Reshaping a nanobody against a bacterial Dabb family protein

The surface this nanobody covers is a mostly helical patch of a bacterial Dabb family protein, where oily side chains sit among polar and charged ones. Every gain or loss of binding described here, like every structure, comes from computation rather than measurement.

Target sequence: MIKHIVFFKLSEDGMNQKDEIVNKLNNLKNEIDFIVDLEVGLNFAQEDRACDISLIVILNSKEDLEAYAVHDKHIPVVQFIKQYATESKVVDYEVK

Starting nanobody: QVQLQESGGGLVQAGGSLRLSCAGSGRVFFKAYYAWFRQAPGKEREFVSSIVGRPNIIVYRDSVKGRFTIARDNAANAVYLQMNSLKPEDTAVYYCAADRLNGFDDYWGQGTQVTVSS

Structure prediction before any mutation:
Amino acid sequence: MIKHIVFFKLSEDGMNQKDEIVNKLNNLKNEIDFIVDLEVGLNFAQEDRACDISLIVILNSKEDLEAYAVHDKHIPVVQFIKQYATESKVVDYEVK
Amino acid sequence: QVQLQESGGGLVQAGGSLRLSCAGSGRVFFKAYYAWFRQAPGKEREFVSSIVGRPNIIVYRDSVKGRFTIARDNAANAVYLQMNSLKPEDTAVYYCAADRLNGFDDYWGQGTQVTVSS
């Protein structure tokens, strides 16, 4: 199994859109049938190193991660987030 | 490997037009994300326009909608920003960005200066 983890930092305008970003990310679970599980989190701690939003996606394989990345339902969500994200970081790893 | 090179910036009077070009090198990305951002001195970099997918899904910042047009030419591996009815508040360094969507990787050009005089 694969965990795909993404952290986003948002612009000032993006902070006003955080709930819509969360809603769009959560809806991916309903629109992409090979997603095993999906979790979206809003950061509550104020630290210089903190990001604003976390995304965790669980997939069965690296092939499903590739299909997820270019999925027609995922692409508009990426486009929306990229209007407001100043930074994103990713970790992809296999689960024992 | 993606490399981006912007061109077409310059000085223009208010109400004038400029066309920015962003040339990419490497593999053609017909589903890839391309965007224009801009940054004025002392301000956060801000979104201008993006194009992604097939068929193209295009978004504009509200303040440029109807004045700016983004276009993609996959044969030329290029993205354009046609900027009409330019205003002094459009003055900024304009950056081209791309994402292959294989891992949320952002590639950025070096930027091109646009200056709109009143």

Residues are numbered straight along each chain, without an antibody numbering scheme. Each candidate makes one or more swaps in the template, the best design so far, and is compared with it.

1. Is p.Tyr33Lys likely to make the binder stickier? No, it is likely far less sticky. The binder's Tyr33, in CDR1, rests against the target's Gln79 and Lys82. Lysine removes that ring and may put one positive charge beside another. The variant has no reliable modelled placement, so its contacts are unknown.

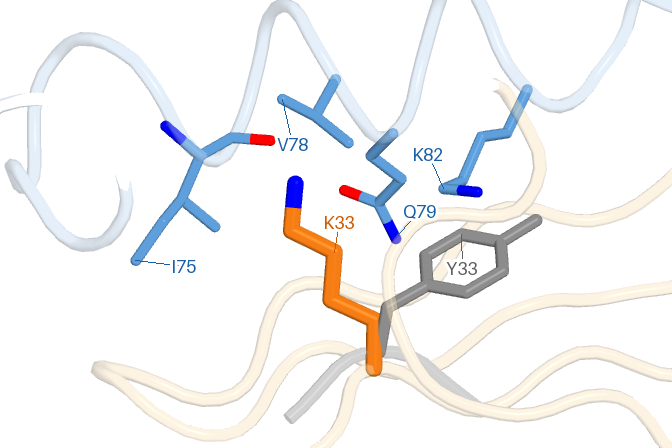
p.Tyr33Lys overlaid on the template's pose near target Gln79 and Lys82, with the old side chain gray, the new one orange and target residues blue. Only one of the repeated predictions is pictured each time, with dashes for its possible hydrogen bonds; some don't hold up in repeat predictions, and the text doesn't count them.

2. Would p.Tyr33Trp/p.Asn102His/p.Gly103Ser tighten or loosen the grip? Loosen it sharply, by prediction. In the template's CDR3, Asn102 only grazes target Ala69 and Gly103 makes no lasting contact. Tryptophan may be too bulky for Tyr33's place, but with three swaps and no trustworthy pose, the cause stays open.

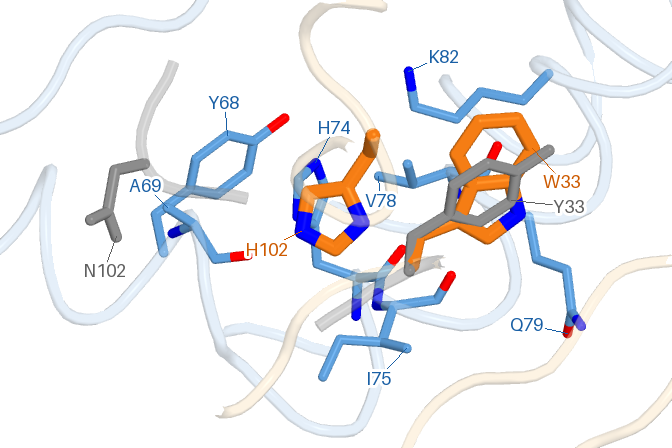
p.Tyr33Trp and p.Asn102His overlaid on the template's pose near target Ala69, Gln79 and Lys82.

3. Does the p.Tyr33Asp variant gain or lose affinity? It loses a great deal of predicted affinity. An acid might pair with the target's Lys82, yet no dependable complex emerges. Short aspartate probably cannot replace the ring's broad contact surface.

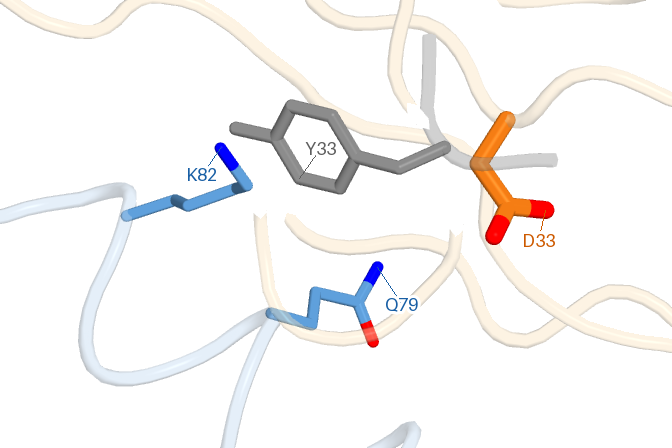
p.Tyr33Asp overlaid on the template's pose beside target Gln79 and Lys82.

4. Is p.Tyr33Glu something I'd regret ordering? Probably, as computed binding gets much worse. Glutamate reaches farther than aspartate, but the pose is again uncertain. Neither charge works here, suggesting that the ring's fit against target Gln79 and Lys82 matters more.

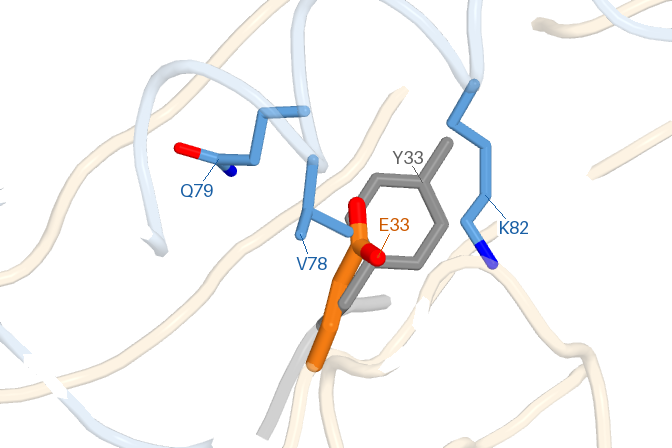
p.Tyr33Glu with target Val78, Gln79 and Lys82.

5. What does p.Tyr33Gln/p.Asp99Glu/p.Leu101Ile do to binding? It greatly weakens predicted binding. Besides removing the ring, it alters two CDR3 residues: Asp99, which forms a salt bridge with target Lys82, and Leu101, which leans on target Ile75. The model cannot place this variant convincingly, and the swaps' effects cannot be separated.

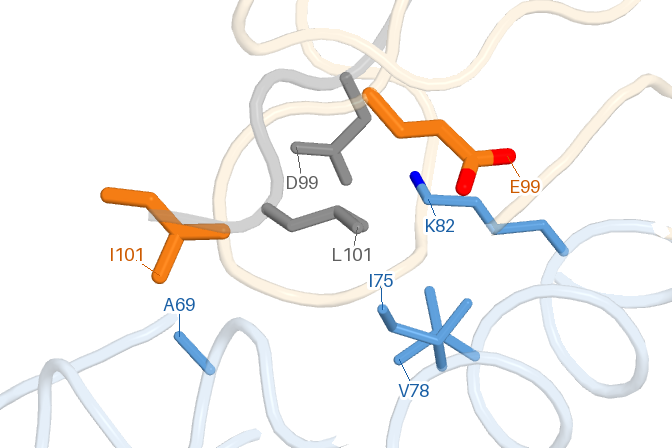
p.Leu101Ile and p.Asp99Glu overlaid on the template's pose near target Ile75, Val78 and Lys82.

6. What verdict does p.Val52Tyr/p.Gly53Trp earn? Strongly unfavourable, with modelled binding well down. In CDR2, Val52 nestles against target Ile75 and Gln79, while Gly53 has no stable contact. Two large rings may crowd the helix or distort the loop, though the pose is too doubtful to tell.

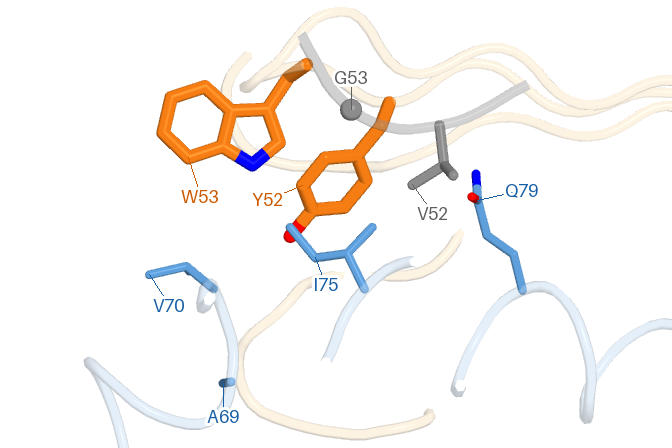
p.Val52Tyr and p.Gly53Trp with target Ala69, Val70, Ile75 and Gln79.

7. Is p.Asn102Leu likely to make the binder stickier? No, binding is likely about unchanged. The binder's Asn102 merely brushes target Ala69, and leucine finds no lasting partner, so little seems to be lost or gained. The template keeps asparagine.

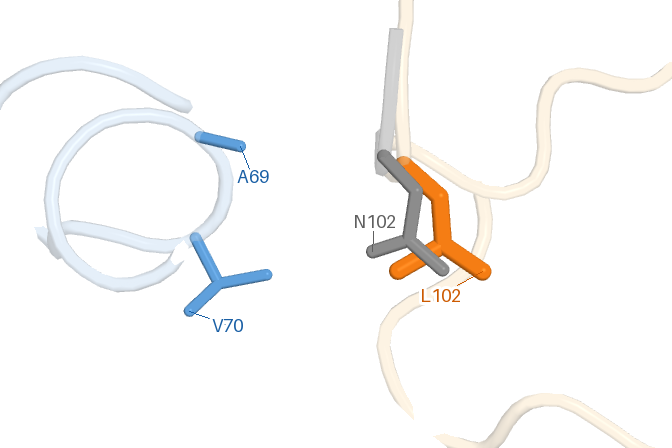
p.Asn102Leu near target Ala69 and Val70.

8. Would p.Tyr33Gln/p.Asp99Glu tighten or loosen the grip? It is expected to loosen it greatly, and no clear pose forms. This is candidate 5 with Leu101 retained, so that loss does not require the isoleucine. Both remaining swaps disturb neighbours of target Lys82, and either could be responsible.

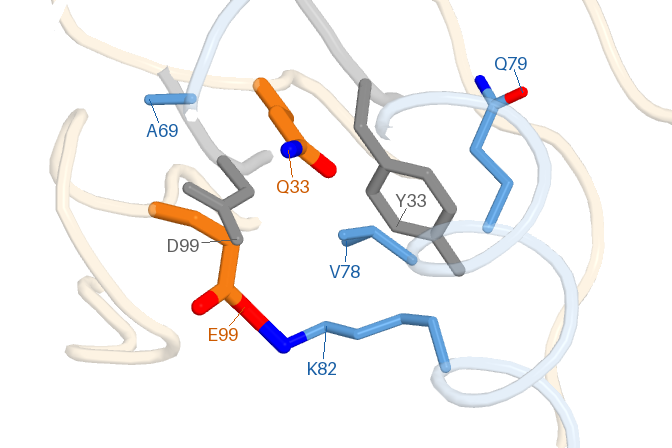
p.Tyr33Gln and p.Asp99Glu with target Val78, Gln79 and Lys82.

9. Does p.Lys31Gln/p.Ser50His gain or lose affinity? It loses heavily in the prediction. The template's Lys31, in CDR1, forms a salt bridge with target Asp72, and Ser50, in CDR2, hydrogen-bonds to target Gln79. Glutamine drops the charge and histidine may overfill serine's space, but the variant's placement is unresolved.

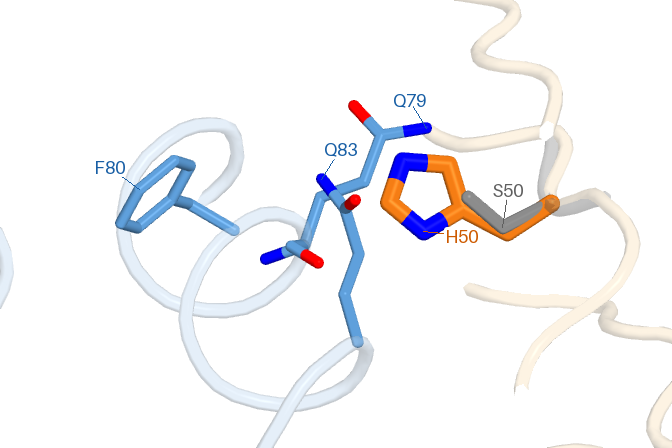
p.Ser50His overlaid on the template's pose near target Gln79, Phe80 and Gln83.

10. Would I regret ordering p.Tyr33Thr/p.Ser50Asp/p.Leu101Phe? Probably, since predicted binding gets worse. The swaps change the binder's contacts with target Ile75, Gln79 and Lys82 all at once. Without a credible pose, none can be singled out.

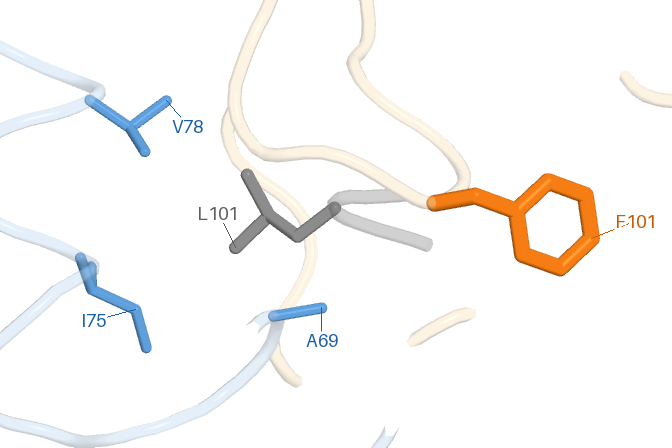
p.Leu101Phe overlaid on the template's pose near target Ala69, Ile75 and Val78.

11. What does p.Tyr33Phe do to binding? It weakens computed binding, though less than the charged replacements do, and leaves the pose in doubt. Phenylalanine keeps the ring that meets target Gln79 and Lys82 and lacks only the hydroxyl. Both parts of tyrosine therefore seem useful, although the template's contacts do not explain the hydroxyl's role.

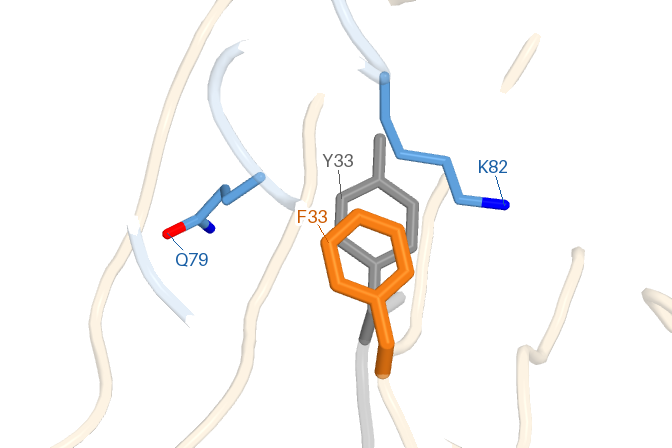
p.Tyr33Phe beside target Gln79 and Lys82.

12. What is the verdict on p.Lys31Tyr? Favourable: predicted binding goes up, and this becomes the template. The salt bridge to target Asp72 disappears, and tyrosine makes no steady contact of its own. Elsewhere, the binder's Pro55 and Ile57 gain contact with target Ile75 and Pro76 respectively, while Leu101 eases off Ile75. The benefit may be indirect, through better seating of CDR2.

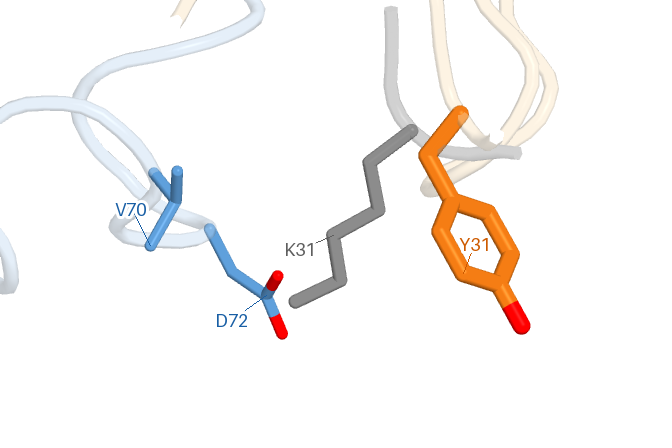
p.Lys31Tyr near target Val70 and Asp72.

13. Is p.Val59Ile/p.Leu101Phe/p.Phe104Tyr likely to make the binder stickier? Yes, likely stickier, and all three swaps carry forward. In CDR2, the larger Ile59 keeps valine's contact with target Gln79 and adds Gln83. Phe101 settles against target Ile75, Val78 and Lys82, where leucine made only glancing contacts. Position 104, in CDR3, has no firm partner before or after. Fuller coverage of the helix plausibly helps, but no swap is tested alone.

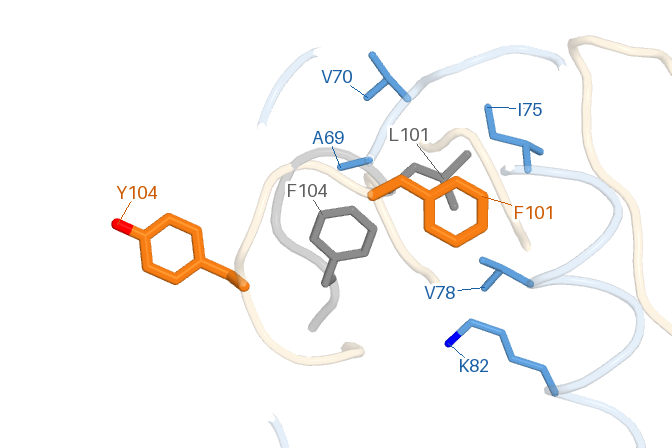
p.Phe104Tyr and p.Leu101Phe near target Ile75, Val78 and Lys82, with the old binder overlaid on the new pose.

14. Would p.Pro55Phe tighten or loosen the grip? Loosen it considerably, the model predicts. The binder's Pro55 sits against target Pro76, whereas phenylalanine meets Asp72 and Ile75 instead. Those contacts evidently do not compensate, perhaps because proline's rigidity shapes CDR2.

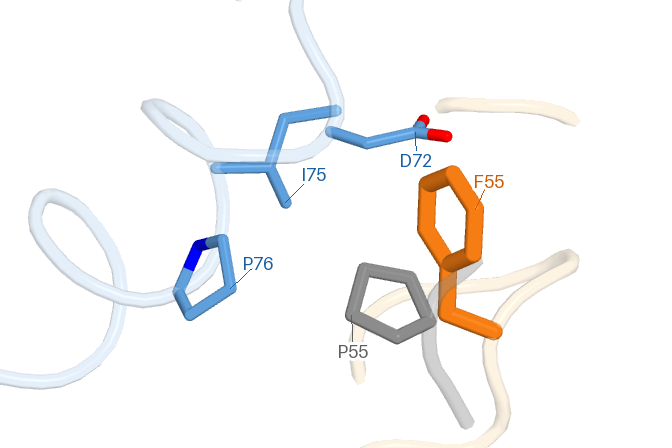
p.Pro55Phe with target Asp72, Ile75 and Pro76.

15. Does p.Ile57Leu gain or lose affinity? Neither, as predicted affinity is roughly conserved. Leucine keeps the contact with target Pro76 and the backbone hydrogen bond to Gln79, giving up only the packing against Gln79. That appears to cost little, and isoleucine stays in the template.

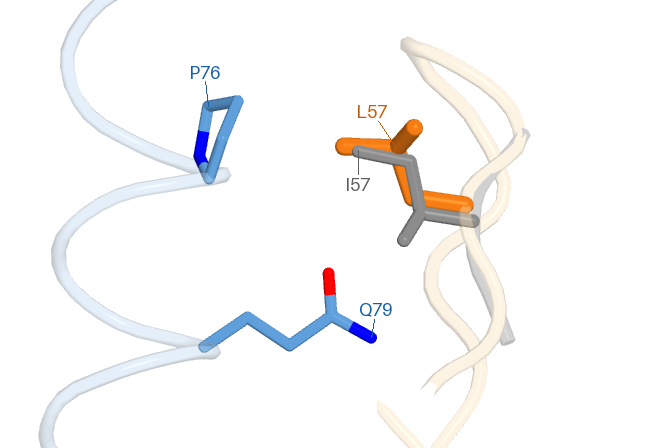
p.Ile57Leu beside target Pro76 and Gln79.

16. Is p.Arg100Lys/p.Phe101Glu an order I'd regret? No, it improves predicted binding and becomes the template. The binder's Arg100 only skims target Val70, and lysine has no stable contact. Glu101 gives up phenylalanine's hold on target Ile75, Val78 and Lys82 and just brushes Ala69, while Pro55 leaves target Pro76. However, the binder's Tyr104 now reaches target Ile81 and also lies against Phe8, Val78, Lys82 and Ser88. CDR3 may have rearranged to seat this ring, though neither swap can claim the credit alone.

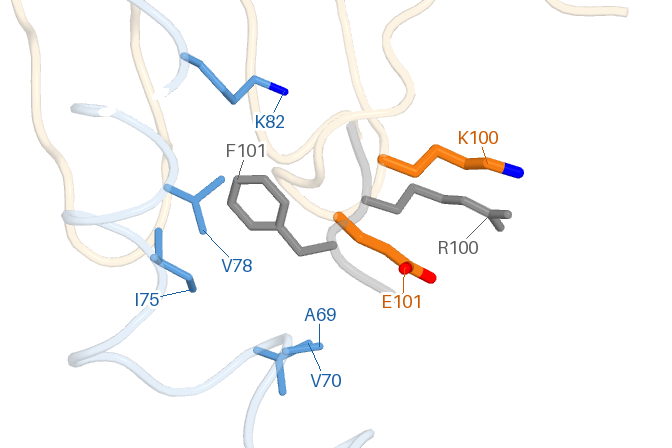
p.Phe101Glu and p.Arg100Lys near target Ala69, Val70, Ile75, Val78 and Lys82.

17. What does p.Tyr33Asp/p.Tyr104Phe do to binding? It severely weakens modelled binding, with no reliable pose. The binder loses Tyr33's ring against target Lys82 and the hydroxyl of the well-seated Tyr104. Aspartate alone was already very damaging in candidate 3, so this says little about that hydroxyl.

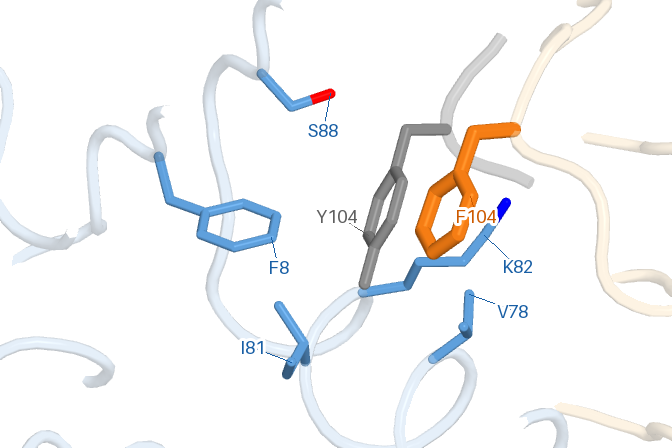
p.Tyr104Phe overlaid on the template's pose among target Phe8, Val78, Ile81, Lys82 and Ser88.

18. What verdict does p.Tyr104Leu/p.Asp106Met get? Very unfavourable, with a large drop in expected binding. Leu104 still touches target Phe8, Lys82 and Ser88 but misses Val78 and Ile81. Methionine reduces the salt bridge between CDR3's Asp106 and target Lys82 to a faint contact. The binder's Lys100, Glu101 and Asn102 find new contacts, apparently too little to offset a smaller anchor and a lost charge pair.

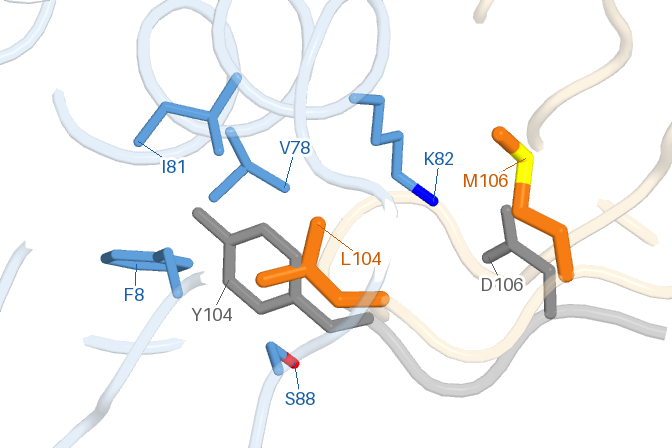
p.Tyr104Leu and p.Asp106Met with target Phe8, Val78, Ile81, Lys82 and Ser88.

The best design overall is candidate 16, which carries p.Lys31Tyr/p.Val59Ile/p.Arg100Lys/p.Leu101Glu/p.Phe104Tyr relative to the start. It is predicted to bind far better, with moderate confidence in its modelled interface.

Final nanobody: QVQLQESGGGLVQAGGSLRLSCAGSGRVFFYAYYAWFRQAPGKEREFVSSIVGRPNIIIYRDSVKGRFTIARDNAANAVYLQMNSLKPEDTAVYYCAADKENGYDDYWGQGTQVTVSS

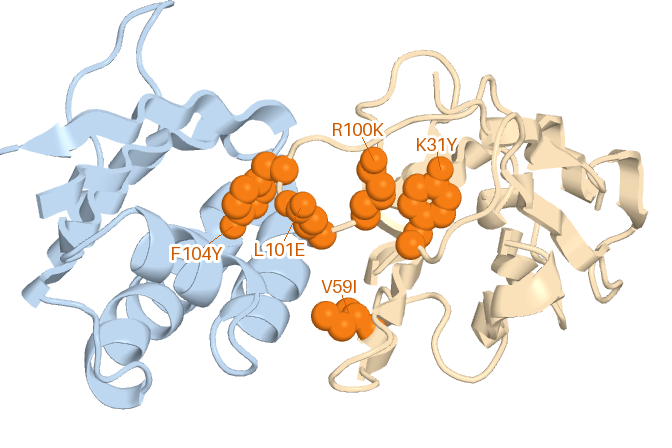
The whole final complex, with the target pale blue, the binder pale orange and side chains that differ from the start as orange spheres.

The predictions favor a binder that surrounds the target's Lys82. In the final model, Tyr33 rests against it, Asp99 and Asp106 form salt bridges with it, and Gly103's backbone hydrogen-bonds to it. Tyrosine beats every alternative tried alone at position 33. At 104, a large ring appears to suit the oily patch of target Phe8, Val78 and Ile81.

Along the target's Ile75, Pro76, Gln79 and Gln83, the predictions favor a compact CDR2: small, polar Ser50 to hydrogen-bond with Gln79, rigid Pro55, and aliphatic side chains at 52, 57 and 59, with leucine tolerated at 57. The binder's framework adds Phe47 against target Gln83 and a salt bridge from Arg61 to target Asp13, though neither is tested.

The changes to avoid, by these predictions, are replacing Tyr33, forcing bulky rings into CDR2, and giving up Tyr104 and Asp106 together. The salt bridge to target Asp72 and an oily side chain at binder position 101 both appear dispensable.